# Side-chain preferences of a nanobody against a MIP18 family-like protein

The target is a MIP18 family-like domain-containing protein from Actinomycetes.

Target sequence: MTTPTTPSPTTVADVEEAMRDVIDPELGINVVDLGLVYGIMLEQNTAVIDMTLTSAACPLTDVIEDQSAQALDGLVDGFRINWVWMPPWGPEKITSDGREQMRALGFNI

Starting nanobody, numbered sequentially along its chain: QLQLVESGGGLVQAGGSMRLSCAASRNIGNILAGWHRQAPGKQRELVAKIYRDITGYADSVKGRFTISRDNTKNTVYLQMNSLKVEDTAVYYCAAWDSDDVREYWGQGTQVTVSS

Predicted structure:
């Protein structure tokens, strides 16, 4: 039996939750909890995600974009990442869950 | 490929100080780096790590060891003070290479603390 799937309209909160599956390869912590997601907008079921990185390395952005495509597959019709460097990232942007994970990795934060 | 070369190890008396250096073959910027050690017959253990300005230390070295880096020299340091015999181990540098998106390790440097 095949049931048509007509999910409720995707929200910004749904996209943010999906982005918790996108992992910074250096630390193994999701980009939301590292404070790398500065904003999320939905434009006609296309996600526009303002993100930063702690390092502006080109292969790292490719890894993040590949993971984002996987995390958002089936949730939105498309997405784009708008890489931003203002305001500058700092450790104060790390969430309480992110800090807990950093402490589990051995950091005194 | 990123190459990491540790130096500065050797013999030191208990209570002494020593600084280890880990020279990287290219820019390692603000990325994750750290020091581990392995004493004979024991498992390798984390000693210290650094990510941008955030540091962390094993309880056994906290207050005695300091990790730092100089990005102009692509070098990570471990300052070891108040050394104890139990600090005797091979010390390994590890650092991430964002160009390859993976972690690399050095060959290790022996630190021997004599009483």
């Amino acid at each position: 039996m095949t049931t048509p799937t007509t999910p409720s309209p995707t929200t910004v909160a749904d996209v943010e939750e999906a982005m918790r599956d996108v992992i910074d390869p250096e630390l193994g912590i999701n980009v939301v909890d590292l404070g790398l997601v500065y904003g999320i907008m939905l434009e006609q079921n296309t996600a526009v995600i303002d993100m930063t990185l702690t390092s502006a390395a080109c292969p790292l952005t490719d890894v993040i974009e590949d993971q984002s495509a996987q995390a958002l597959d089936g949730l939105v019709d498309g997405f784009r990442i708008n890489w931003v460097w203002m305001p500058p990232w700092g450790p104060e942007k790390i969430t309480s869950d992110g800090r807990e994970q950093m402490r589990a990795l051995g950091f005194n934060i | 490929q990123l190459q990491l070369v540790e130096s500065g190890g050797g013999l030191v008396q208990a209570g002494g100080s020593m600084r280890l250096s880990c020279a990287a073959s290219r820019n390692i910027g603000n990325i994750l780096a750290g020091w581990h050690r392995q004493a004979p017959g024991k498992q390798r253990e984390l000693v210290a790590k650094i990510y941008r300005d955030i540091t962390g230390y094993a309880d056994s070295v906290k207050g005695r060891f300091t990790i730092s880096r100089d990005n102009t020299k692509n070098t990570v340091y471990l300052q070891m003070n108040s050394l104890k015999v139990e600090d005797t181990a091979v010390y390994y540098c590890a650092a991430w290479d964002s160009d390859d998106v993976r972690e690399y390790w050095g060959q290790g440097t022996q630190v021997t603390v004599s009483s």

All structures and outcomes described here are computed from a structural model, and although plausible, they have not been verified by measurement.

## 1. I31L/Y51D

I31L/Y51D is predicted to bind far worse than the starting design, which serves as the reference until a variant improves on it. In the reference, I31 in the binder's CDR1 rests against target E26. Y51 in CDR2 lies against target L27, T54 and F107 and forms a hydrogen bond with the threonine.

The variant cannot be placed reliably on the target. A short, charged aspartate among largely nonpolar neighbors seems more disruptive than an exchange of leucine for isoleucine, but the two effects are not separated here. Neither substitution is kept.

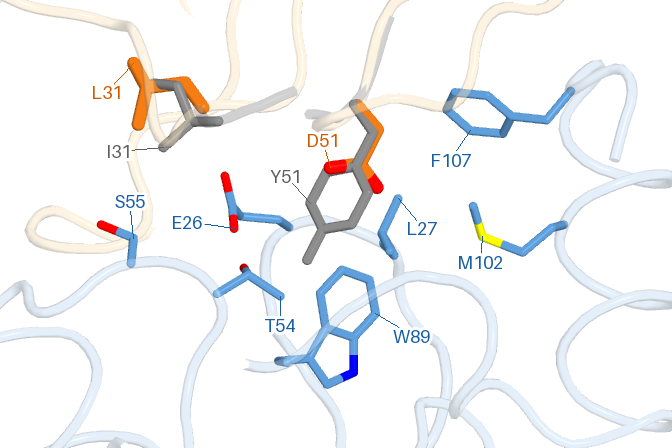
I31L/Y51D laid onto the reference pose near target E26, L27, T54 and F107, with old side chains in gray, new ones in orange and target residues in blue. Only one of the repeated predictions is pictured each time, with dashes for its possible hydrogen bonds; the text goes by what most predictions agree on, which may be fewer bonds.

## 2. I54L

I54L is favored by the calculation. The original CDR2 isoleucine sits against a hydrophobic patch made of target P91, M102, F107 and I109, and leucine retains these partners except for M102. Elsewhere, binder V101 gains contact with target L60, while binder L32 loses contact with target L27.

The contacts do not clearly explain the gain. The two side chains have the same size, so leucine may simply fit better because it branches farther from the backbone. I54L is carried into the new reference.

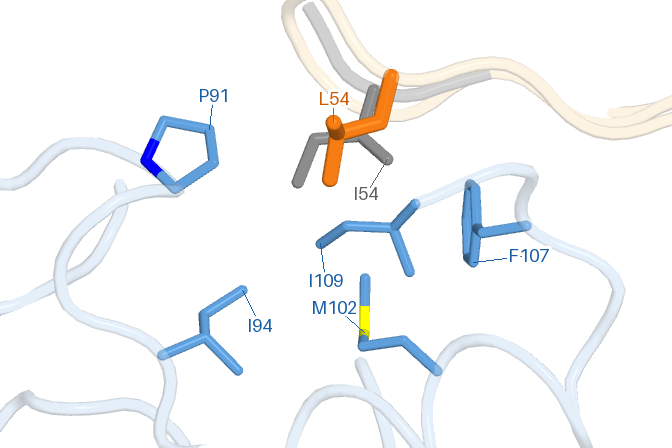
I54L beside target P91, M102, F107 and I109.

## 3. G56H/D99M

G56H/D99M is predicted to be severely damaging. Both binder positions are peripheral in the reference: G56 in CDR2 grazes target G106, F107 and N108, and D99 in CDR3 only just reaches target P59.

No dependable structure of the complex emerges for the variant. Histidine may need room that glycine does not, or the loss of aspartate may alter the CDR3 loop, but the damage cannot be assigned to either substitution. The reference is unchanged.

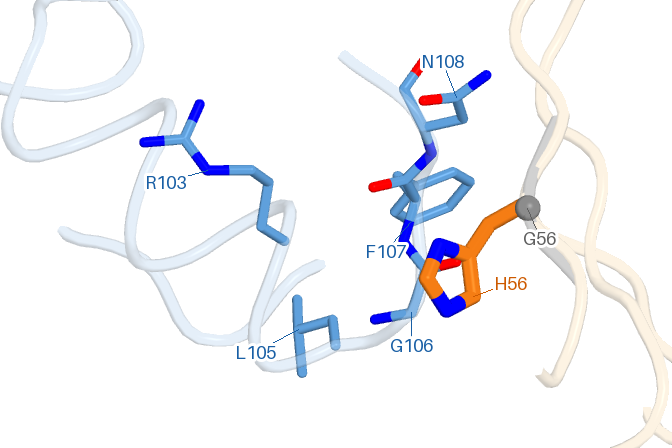
G56H laid onto the reference pose near target G106, F107 and N108.

## 4. S98A

S98A is predicted to diminish binding greatly. The CDR3 serine makes only glancing contact with P59 and L60 in a target helix, yet the alanine variant has no convincing binding mode.

Such light contact does not account for so large an effect. Alanine differs from serine only by the missing hydroxyl group, so that group may help to hold the loop in shape. Serine is retained.

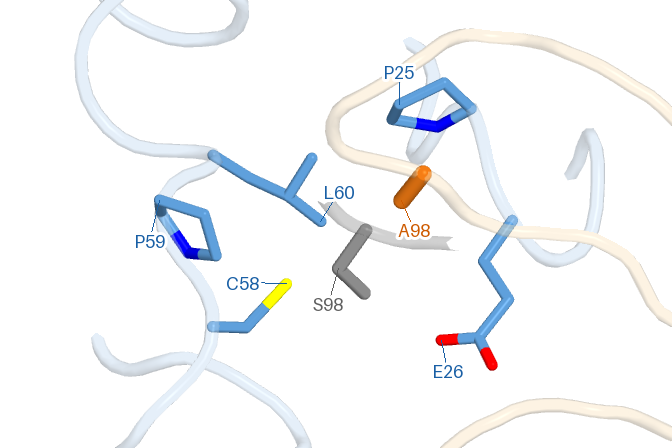
S98A superimposed on the reference pose, with target C58, P59 and L60.

## 5. Y51A

The calculation strongly disfavors Y51A. In the current reference, the binder's tyrosine is surrounded by target E26, L27, T54, W89 and F107, and it forms a hydrogen bond with target T54.

With alanine, the position of the nanobody becomes uncertain. The tyrosine bridges several target loops, and a methyl group is probably much too small to do the same. The substitution removes the ring and the hydroxyl together, so it does not distinguish their roles. It is not carried forward.

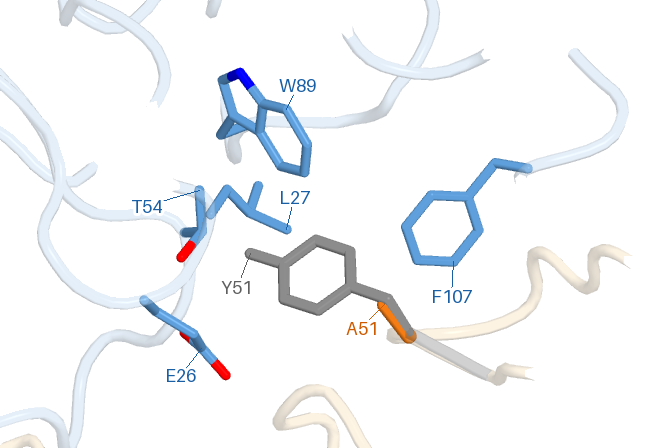
Y51A laid onto the reference pose among target E26, L27, T54, W89 and F107.

## 6. T55I

T55I is predicted to be tolerated, with binding about the same as in the reference. Binder T55 forms a hydrogen bond with target N108 through the main chains of both residues, and isoleucine preserves it.

Because this bond uses no side-chain atoms, exchanging threonine's hydroxyl for a nonpolar group plausibly matters little. The variant offers no advantage, and the reference keeps threonine.

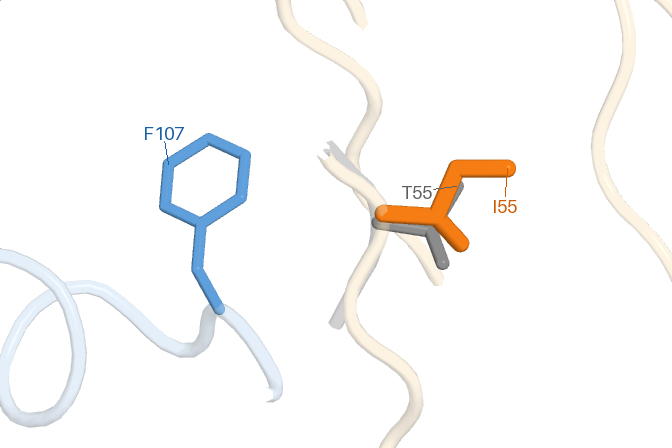
T55I with target F107.

## 7. R52W

R52W is predicted to boost binding. The CDR2 arginine donates a hydrogen bond to the backbone of target T54 and leans on target W89. Tryptophan gives up that bond and extends across target W89, G90 and P91. Binder Y51 also loses both its hydrogen bond and its packing with target T54.

A broad, flat indole suits a surface made of an aromatic ring, a glycine and a proline, and this fit appears to outweigh the lost polar interactions. R52W joins I54L in the reference.

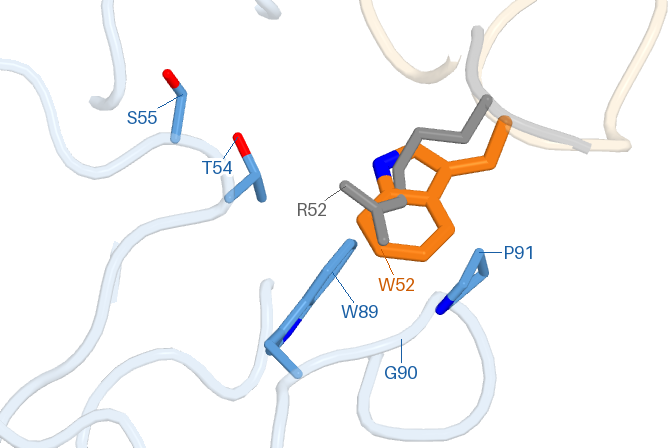
R52W alongside target T54, W89, G90 and P91.

## 8. T55L/W96R

T55L/W96R is predicted to bind much worse. Leucine at binder position 55 maintains the main-chain hydrogen bond with target N108. In CDR3, W96 covers target P25 and E26, whereas arginine merely brushes E26. Binder L32, W52 and V101 lose packing with target E26, G90 and P59, respectively, although W52 gains target T54.

The preserved bond and the earlier tolerance of T55I point toward W96R as the cause, but this pair alone cannot establish it. Both substitutions are set aside.

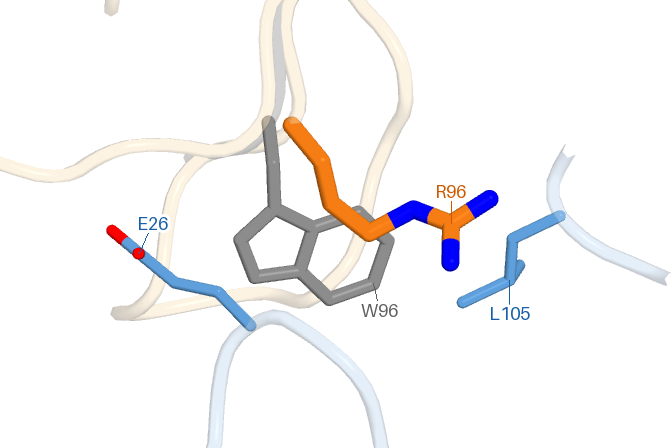
W96R near target E26 and L105, with the reference binder laid onto the variant's pose.

## 9. W96R

W96R alone is also strongly disfavored by the calculation. Arginine lies against target E26 but lacks tryptophan's contact with target P25, and binder V101 loses the helical target residues P59 and V63. In CDR2, Y51 parts from target W89, while Y51 and W52 both gain hydrogen bonds to target T54.

Neither those bonds nor a positive charge beside a glutamate makes up the loss. The likely explanation is that the indole provides a flat face for the target's proline and helps to seat the rest of CDR3. W96 stays in the reference.

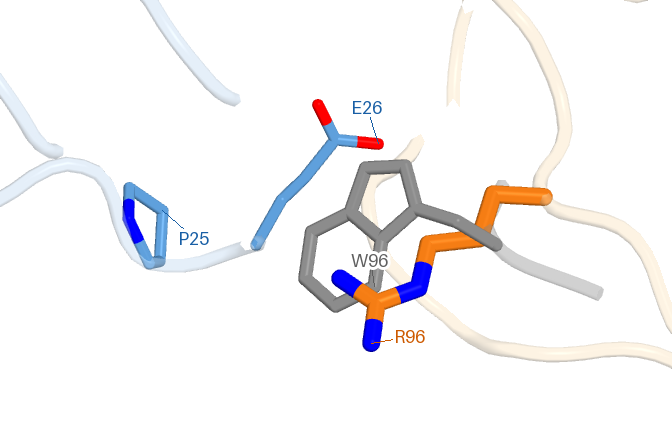
W96R beside target P25 and E26.

## 10. L54S

L54S is predicted to be highly damaging. In the reference, binder L54 nestles against target F107 and I109, and with serine the model finds no trustworthy arrangement of the complex.

Serine is small and polar, and would presumably leave these hydrophobic side chains poorly covered. Together with the preference for leucine over isoleucine, this suggests that both nonpolar bulk and shape matter here. Leucine is retained.

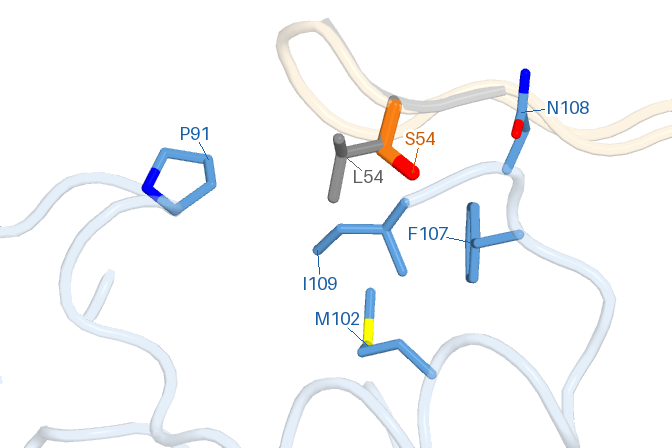
L54S placed on the reference pose near target P91, F107 and I109.

## 11. Y51L

Y51L is predicted to diminish binding sharply. The binder's tyrosine touches target E26, L27, W89 and F107, of which leucine reaches only L27 and F107. The neighboring W52 loses target G90 and picks up target L27, T54 and I94, while binder L54 loses target F107.

Hydrophobic character alone therefore seems insufficient at position 51. An aromatic ring probably supplies the reach and flatness needed to span the site and keep nearby CDR2 side chains in place. The reference stands.

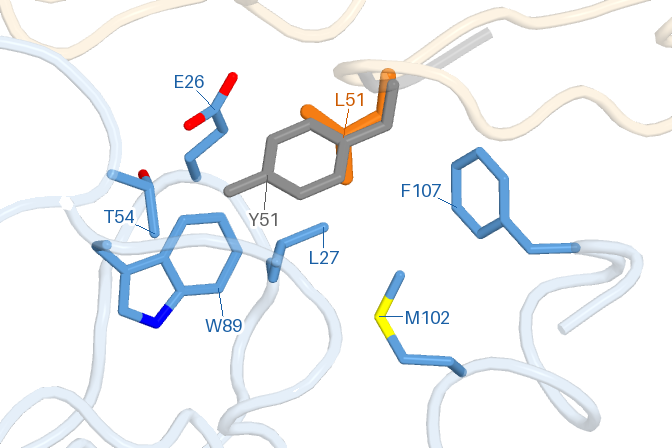
Y51L among target E26, L27, W89 and F107.

## 12. L32F

L32F is predicted to bind worse. The CDR1 leucine forms a hydrogen bond to target E26 through its own backbone and sits against target E26 and F107. Phenylalanine preserves all of this and adds contact with target L27.

The contacts alone do not explain the decline. The larger, more rigid ring may fit less comfortably, and touching more of the target need not improve a design. L32F is not adopted.

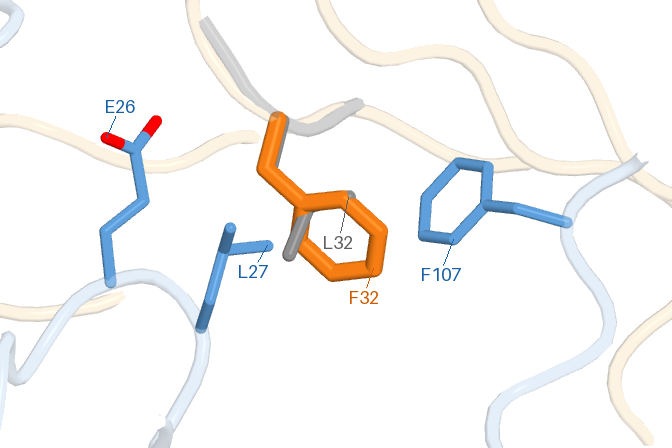
L32F next to target E26, L27 and F107.

## 13. D53F

D53F is heavily disfavored by the calculation. The CDR2 aspartate scarcely meets target P91, whereas phenylalanine engages target W89, P91 and I94, and the nanobody shifts on the target. Binder L32 loses its backbone hydrogen bond to target E26. Binder Y51 leaves target W89 for packing and a hydrogen bond with target D24, and binder W52 exchanges target G90 for target T54.

The new ring may compete for the surface that W52 already occupies, gaining local contact at the expense of the wider interface. Aspartate is kept.

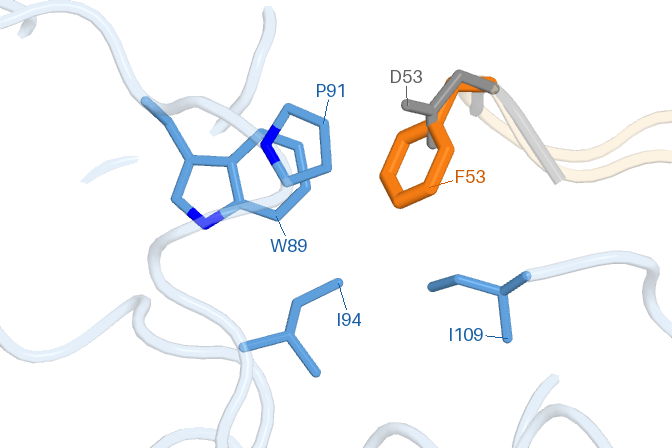
D53F near target W89, P91 and I94, with the reference binder laid onto the variant's pose.

## 14. L54W/S98R

L54W/S98R is predicted to bind far worse. In the reference, binder L54 contacts target F107 and I109, while binder S98 skims target S55, A57, P59 and L60. The variant's placement is too uncertain for its contacts to be interpreted.

Both substitutions add considerable bulk at positions already sensitive to change. Tryptophan could overfill the leucine site, and arginine could crowd the target or disturb CDR3, but their contributions cannot be separated. Neither is carried forward.

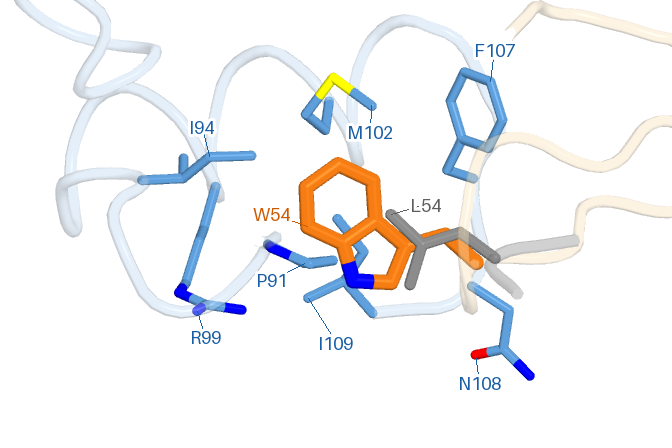
L54W with target P91, M102, F107 and I109.

## 15. W52V

W52V is predicted to diminish binding. Valine keeps the binder's contact with target W89 and adds target T54, but it does not reach target G90 and P91 as tryptophan does. Binder L32 also regains contact with target L27.

A compact nonpolar side chain thus still supports a modelled complex, but apparently covers too little of this target loop to match the indole. The reference retains W52.

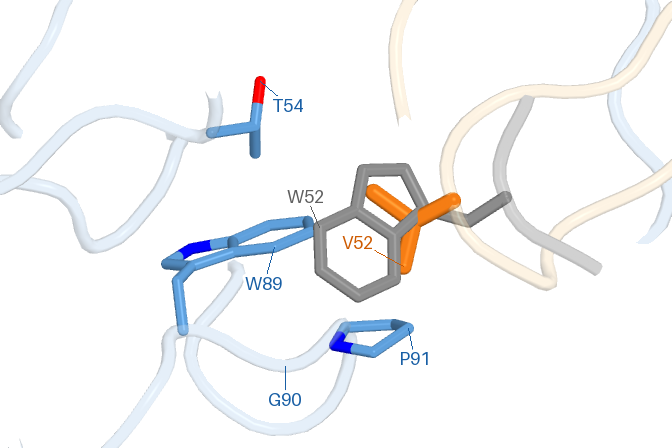
W52V beside target T54, W89, G90 and P91.

## 16. I31S/Y51F

I31S/Y51F is predicted to be advantageous. Binder position 31 has only marginal contact with target E26, whether it holds isoleucine or serine. At position 51, phenylalanine keeps tyrosine's contacts with target E26, L27, W89 and F107 and adds target T54.

The tyrosine makes no hydrogen bond to the target in this reference, so removing its hydroxyl may let the ring settle more closely at little cost. Serine may also suit a peripheral site better than isoleucine does. Neither substitution is tested alone, so the credit belongs to the pair, and both enter the reference.

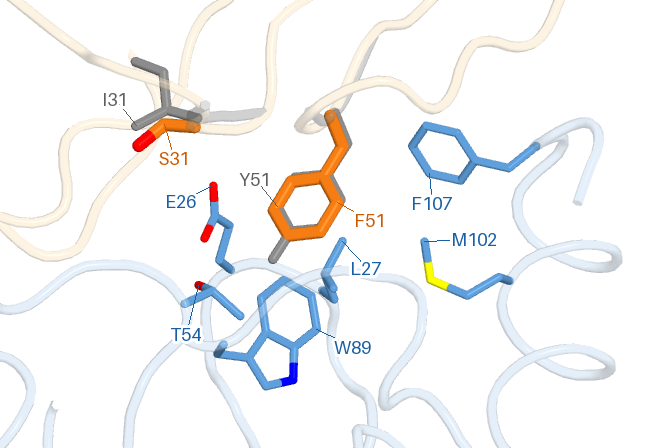
I31S/Y51F among target E26, L27, T54, W89 and F107.

## 17. W52L

The calculation disfavors W52L. The binder's leucine touches target W89 and P91 but lacks tryptophan's contact with the intervening G90.

Glycine leaves the target's main chain accessible, and a flat ring can probably lie along it better than a branched side chain can. This agrees with the results for arginine and valine, which also miss G90 and rank below tryptophan. W52L is not kept.

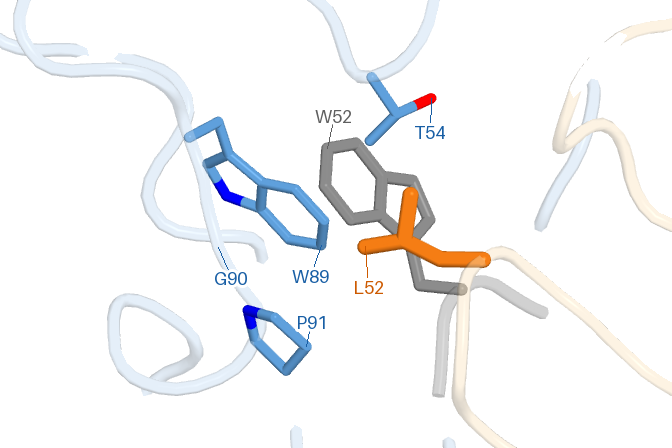
W52L alongside target W89, G90 and P91.

## 18. T55Y

T55Y is predicted to leave binding essentially unchanged. The binder's tyrosine preserves the main-chain hydrogen bond with target N108 and adds further hydrogen bonding and packing with the same residue.

These additions bring no clear computed benefit, perhaps because they replace similar interactions with water. As with T55I, the backbone seems to be what matters at this position. Threonine remains in the reference.

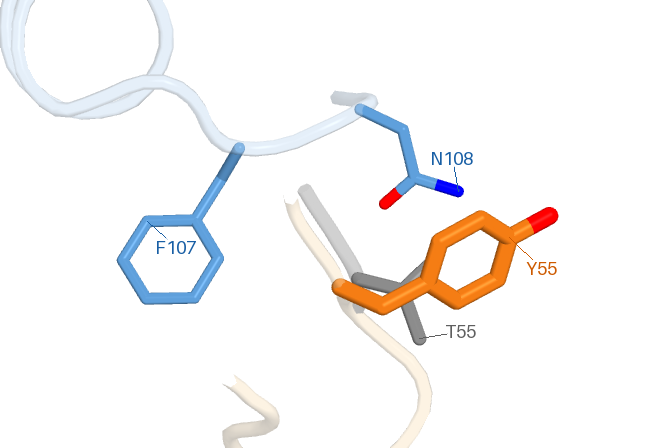
T55Y next to target F107 and N108.

## The final design and what the target favors

The best design overall is variant 16, which carries I31S/Y51F/R52W/I54L. It is predicted to bind far better than the starting nanobody, and its interface is modelled with confidence.

Final sequence: QLQLVESGGGLVQAGGSMRLSCAASRNIGNSLAGWHRQAPGKQRELVAKIFWDLTGYADSVKGRFTISRDNTKNTVYLQMNSLKVEDTAVYYCAAWDSDDVREYWGQGTQVTVSS

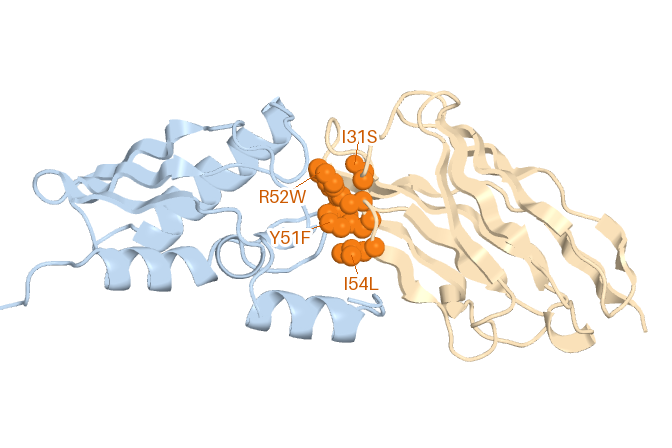
The whole final complex, with the target in pale blue, the binder in pale orange and the side chains of I31S/Y51F/R52W/I54L as orange spheres.

The predictions favor a closely fitted hydrophobic surface centered on CDR2. Binder position 51 calls for an aromatic ring that spans target E26, L27, T54, W89 and F107, and phenylalanine serves without a hydroxyl. Position 52 does best with tryptophan, lying along target W89, G90 and P91. Position 54 favors a medium-sized aliphatic side chain, with leucine ahead of isoleucine, against target P91, F107 and I109.

In CDR3, the calculation prefers tryptophan to arginine at position 96, over target P25 and E26. In CDR1, it prefers leucine to phenylalanine at position 32, whose backbone bonds to target E26. Binder position 55 bonds to target N108 through its main chain and accepts threonine, isoleucine or tyrosine. The interface is completed by binder K49, which bonds to the backbone of target L105 and rests on target F107, and by binder V101, which meets target P25, P59 and V63. Alternatives at these last two positions are untested.

The predictions argue against nonaromatic residues at binder positions 51 and 52, a small polar residue at 54 and a bulky ring at 53. They also favor keeping binder S98 despite its light contact, and suggest caution with binder G56 and D99, which are tested only together. Across the series, added contacts or hydrogen bonds are a poor guide to predicted binding, and the favored designs keep the aromatic rings at 51, 52 and 96 and the leucine at 54 seated on the target together.